The target is the N-terminal domain-containing bacterial thiol:disulfide interchange protein DsbD: MIQGFRQPARMLASIGLTLLLLAAVPRAGAADELGMTLAFKDGRPVEVVIDARSEQKTWLGVSWYAPGITDAGSQGEHQIFELAPQRDRKTFEVPSRMVGGSLECALWGRKVLRKDCATDCDWCQKNGYHLEQRKAYLFGSLSEGGK

The starting design is a 94-residue minibinder: GRLDGVTEARAREIARRFAARRAELQRELRARGANVHVGYEEDDRPRSDDDDVPSVDVALGLDFPGSPPDMSSADAVALARERLDRFVAEQRRR

Computed backbone of the complex, before any changes:
């Protein structure tokens, strides 16, 4: 008689069931997931959150390119992070000098040996170290001064 | 640093044009054989409905879910950068 869940519990249970079904289904088709979320403050990109989910240890490559650098791999700033299994997160502030530039990230199933290959590694792809997923943000500034 | 002088109406017009150009870019990249999604929303929360001015700084998201077949992701990023810079230049002239 006292379940503590009379009328509101039915509505909450319905919502909860929906969430459980969604959580149970999406896992099967994607062994690894890479999410990349950009936050704005006062109209400027200020933060990138990179979320990764994998059943095993993975390696996150991150590459920052300043404005005017489109395909010069050695001209970027590169980082490689080991990510824990299941879920991990990295957060980066977007420097003002990078507005008009780009950020790329890639999730690898094995350790990438060189930082300049962090997000684009032809040798890795040819040898079965292909990117599980790759994402990029390209920033554009419409503000005056744009610095 | 706030983008003073941009009206809400101008920001909304820029956003509409940007959305159309993202769609055009995705079609162009896919026609060239890129395996890419363009305009992956980086900010899917609604903007505040108070006096927070919509962003005039834009970001173009590219999501490469698999191996690049005919057009590499690097080539797709380079083309996307060119189109974004062109869009920015067009909006600044207005």

The site centers on the target's strand from R134 to S141, which pairs with the binder's second strand through backbone hydrogen bonds. The binder's second helix lies alongside, over the target's L138 and L142. All structures and binding effects here are computed, not measured.

Binder L62, in the pairing strand, rests against target A136 and bonds to its backbone. Would L62Y hurt how this binder sticks?

Prediction: Yes, badly. No reliable bound arrangement emerges, perhaps because tyrosine is too bulky to fit beside the paired strands.

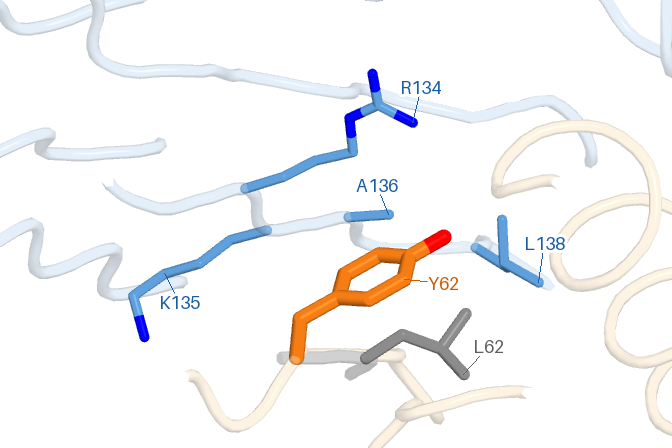
L62Y overlaid on the starting pose near target A136 and L138, with the old side chain gray, the new orange and the target blue. Each close-up shows one of several predicted models, with close polar atoms joined by dashes; the text counts only contacts that most of the models share.

Binder D57 touches target G43 and hydrogen-bonds to S141 and L142, while binder Q91, in the second helix, leans on that same leucine. Would one anticipate weaker binding from D57W with Q91L?

Prediction: Yes, weaker binding is anticipated. L91 keeps its partner, but W57 moves to target R44, P45, M98 and V99, and the shifted binder loses packing along the strand. Losing aspartate's hydrogen bonds may matter, though neither swap is isolated.

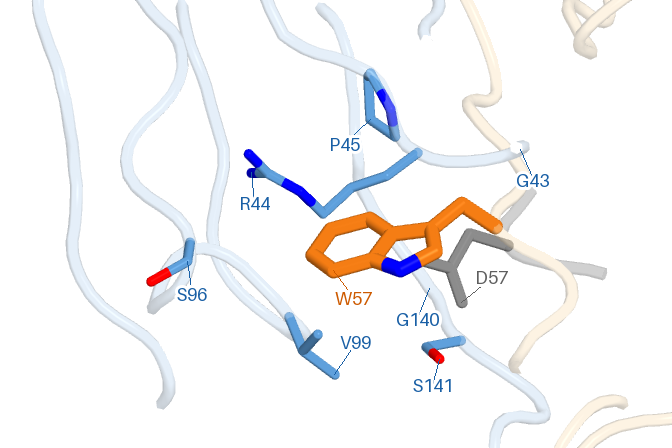
D57W near target R44, P45 and V99.

Binder loop residue E42 only grazes target T37, L38, F40 and Y137. Should we worry that E42R might wreck binding?

Prediction: No, it should enhance it. R42 merely brushes target T37, and binder L62 loses its packing against target A136, so the contacts do not explain the gain. E42R joins the parent sequence, the best design so far.

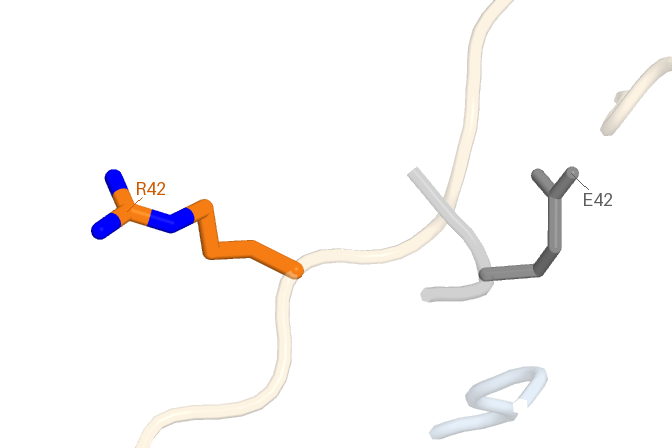
E42R, with no target residue close enough to draw.

Binder S55, in the loop before the pairing strand, sits against target G43. Would S55Y loosen the binder's hold?

Prediction: Yes, it is expected to. Y55 hydrogen-bonds to target R44 and touches S143, but the binder shifts, and its D57 loses a backbone bond to target G43 and packing against R44. Those losses probably outweigh the gains.

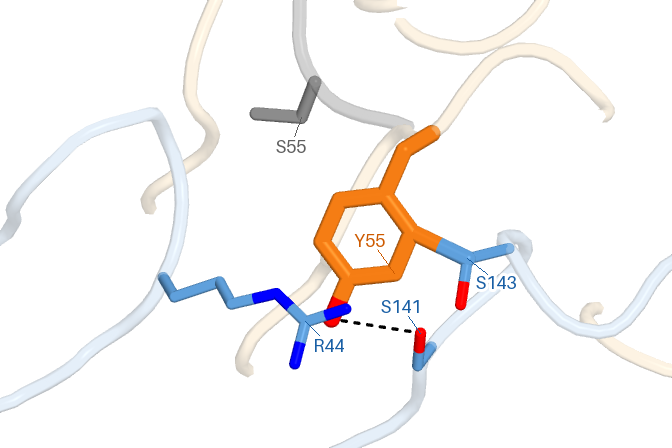
S55Y near target R44, S141 and S143.

In the pairing strand, binder A59 touches target F139, and binder F64 lies against target R134, bonded to its backbone. Would one expect A59V with F64Q to bind less well than the parent sequence?

Prediction: Yes, far less well, with no dependable pose. Valine's branch may crowd the interface, or glutamine may poorly replace a ring against arginine.

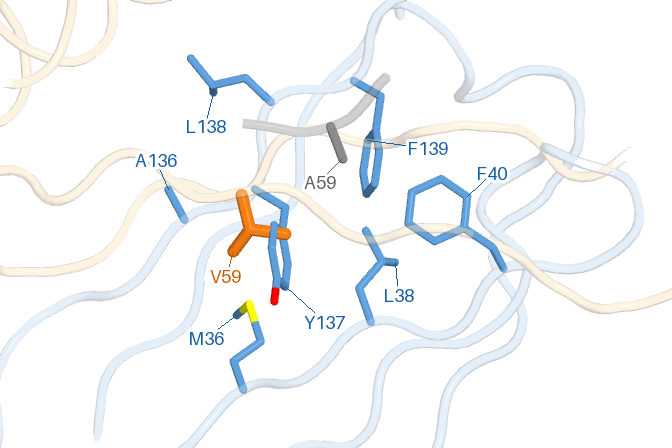
A59V overlaid on the parent pose near target Y137 and F139.

Is there reason to fear F64D alone, which puts an acid where the binder's ring meets target R134?

Prediction: Yes, binding should worsen sharply, and the binder finds no settled position. Opposite charge is evidently not enough; this arginine seems to favor a broad surface to lie against.

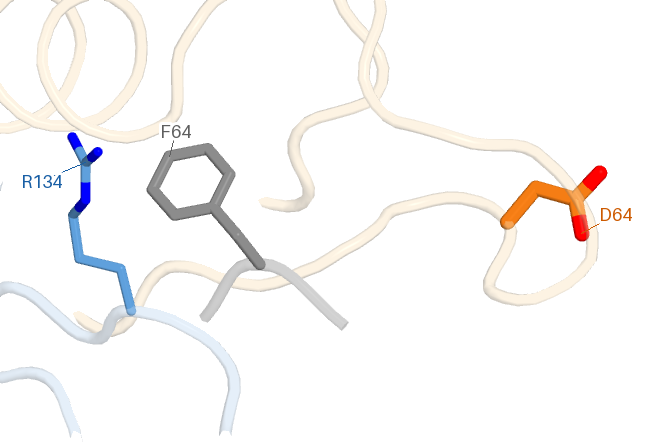
F64D overlaid on the parent pose beside target R134.

Binder loop residue L3 has no lasting target contact, while binder E41, in the first strand, makes a backbone hydrogen bond to target Y137. Would L3F with E41D hurt binding?

Prediction: Yes, greatly. F3 stays unengaged and D41 adds contacts with Y137, but binder D57 loses its salt bridge to target R44, and binder R92 leaves target E144. These indirect losses may be responsible.

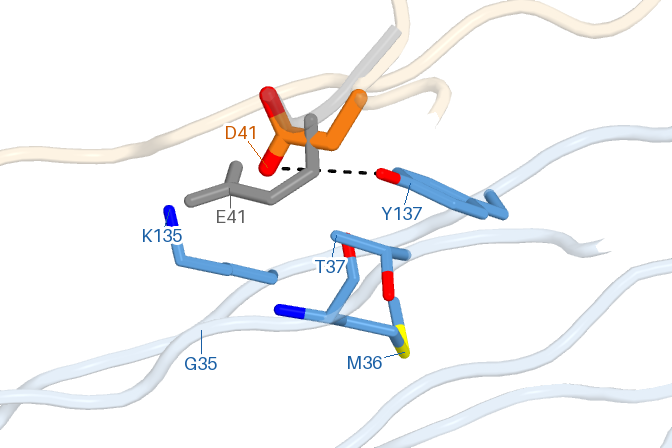
E41D near target M36, T37 and Y137.

Binder loop residue D50 sits near the similarly charged target D42, and binder V88, in the second helix, nestles against target G140 and L142. Would one anticipate weaker binding from the D50Q and V88Y variant?

Prediction: Yes, despite removing a likely repulsion. Q50 makes no lasting contact, and Y88 bonds to the backbone of target S141. The helix loses packing on target F139 and L142, suggesting that the larger ring displaces it.

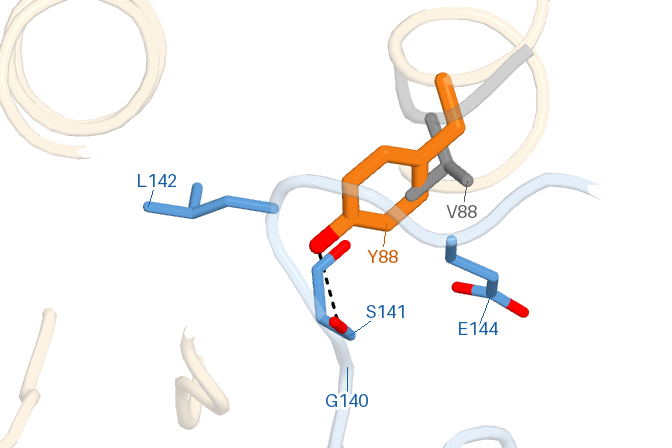
V88Y near target G140, S141 and L142.

Near that helix's end, binder R92 rests on target L142 and E144. Should R92Y worry us?

Prediction: Yes, binding is expected to worsen. Y92 hydrogen-bonds to the backbone of target L142 and S143, but the binder moves and its D57 loses bonds to target G43 and R44. Again, a local gain seems to cost a better anchor.

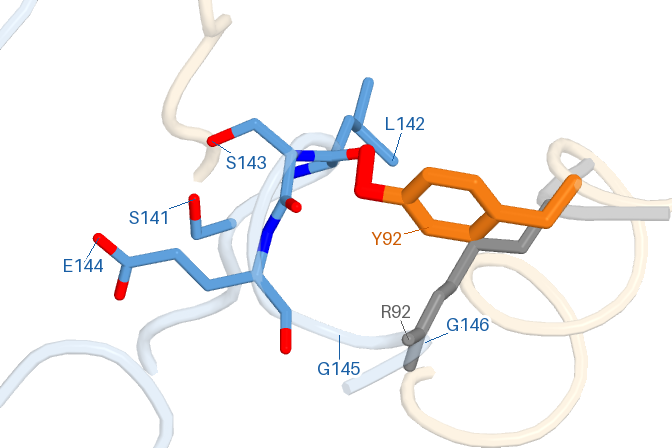
R92Y near target L142, S143 and E144.

In the same helix, binder A74 skims target R134, and binder L84 covers target L138 and F139. Would A74Y with L84E weaken the grip?

Prediction: Yes, severely, leaving no credible pose. A charge against hydrophobic residues is a plausible cause, though tyrosine's bulk could contribute.

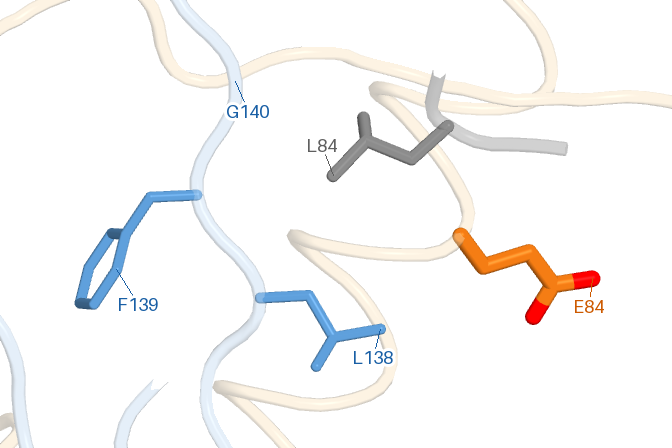
L84E overlaid on the parent pose near target L138 and F139.

E41L and L84F change the binder residues that meet target Y137 and the L138–F139 patch, respectively. Would one expect this variant to trail the parent sequence?

Prediction: Yes, by a wide margin, with no well-defined complex. Phenylalanine may be too large there, or binder position 41 may need a polar group.

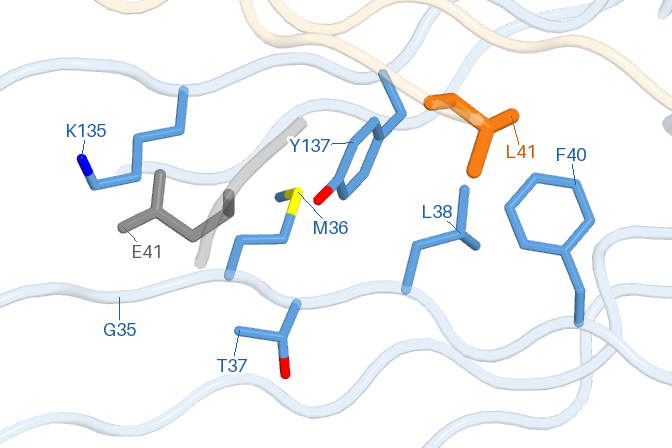
E41L overlaid on the parent pose near target F40 and Y137.

Binder G61, in the pairing strand, scarcely reaches target A136 and Y137. Should we worry about combining G61F with L84V, which shortens the side chain over target L138 and F139?

Prediction: No, binding should improve. F61 lies against target M36, K135 and Y137, while V84 loses steady contact. The binder shifts, and its R10 and R17 form salt bridges with target E144. The ring plausibly covers surface that glycine left bare, but the credit cannot be divided. Both swaps enter the parent sequence.

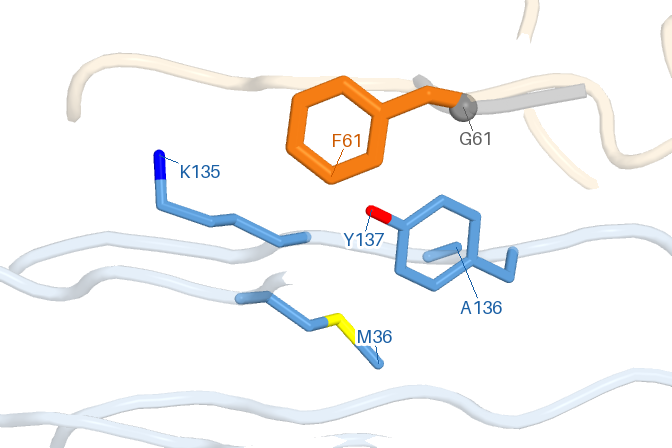
G61F near target M36, K135 and Y137.

Binder S55 now only brushes target S141, L142 and S143. Would S55Y hurt binding in this setting?

Prediction: Yes, a great deal. No trustworthy pose results, so there are no contacts to explain why.

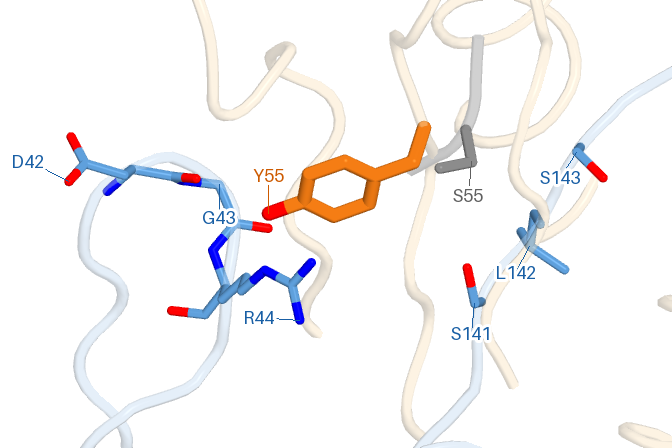
S55Y overlaid on the parent pose near target D42, R44 and S143.

Binder Q91 currently shares a backbone hydrogen bond with target G145. Would one anticipate weaker binding from S55Y together with Q91E?

Prediction: No, one would anticipate better binding. Y55 bonds backbone to backbone with target D42 and lies along D42 to R44, while E91 touches target L142. Binder D57 regains its bond to target G43, though the salt bridges to target E144 disappear. Since S55Y alone fares poorly on the same parent, Q91E makes the difference here, perhaps because its charge disfavors the arrangement near E144. Both swaps are kept.

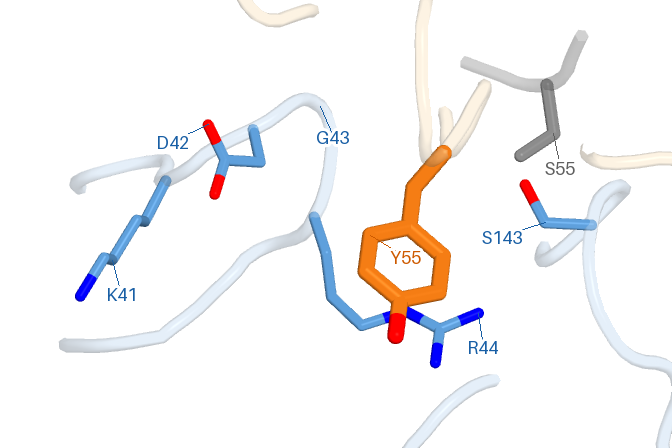
S55Y near target D42, G43 and R44.

Binder R42 makes only glancing contact with target F40. Might R42F wreck binding?

Prediction: Yes, binding should worsen greatly, and no convincing pose remains. So faint a contact cannot explain this; arginine may instead support the binder's own loop shape.

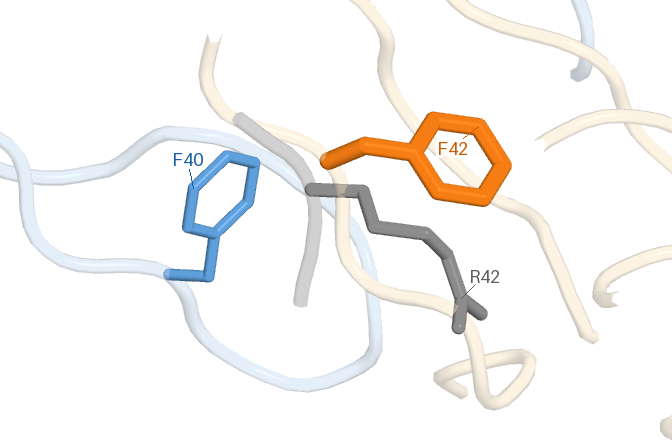
R42F overlaid on the parent pose near target F40.

The best design carries E42R, S55Y, G61F, L84V and Q91E, and is predicted to bind far better than the start: GRLDGVTEARAREIARRFAARRAELQRELRARGANVHVGYERDDRPRSDDDDVPYVDVALFLDFPGSPPDMSSADAVALARERVDRFVAEERRR

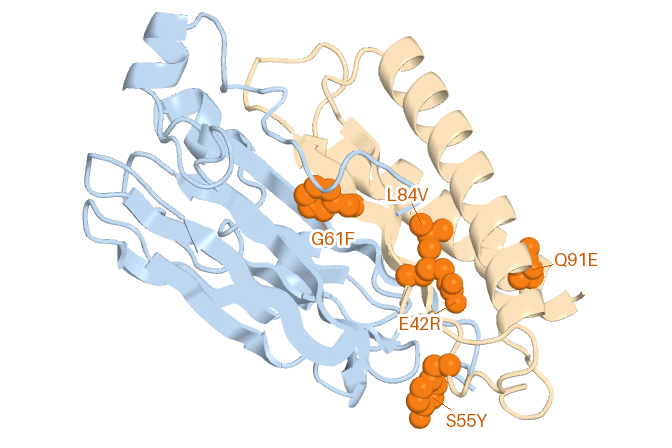
The final complex, with the target pale blue, the binder pale orange and the changed side chains as orange spheres.

The predictions favor a binder strand that pairs with target R134 to G140 through binder V58, L60, L62 and F64. Along it, they favor leucine over tyrosine at 62, a ring at 64, and aspartates at 57 and 63 facing target R44 and K135. On the binder's second helix, S73 and R81 supply hydrogen bonds, while compact V88 fits against target G140 and L142.

In the binder, they also favor arginine at 42, phenylalanine at 61 together with valine at 84, and tyrosine at 55 only alongside glutamate at 91. They caution against an acid at 64 and, less certainly because the swaps came in pairs, against charge at 84 or added bulk at 84 and 88. Be wary of new contacts that pull binder D57 away from target R44.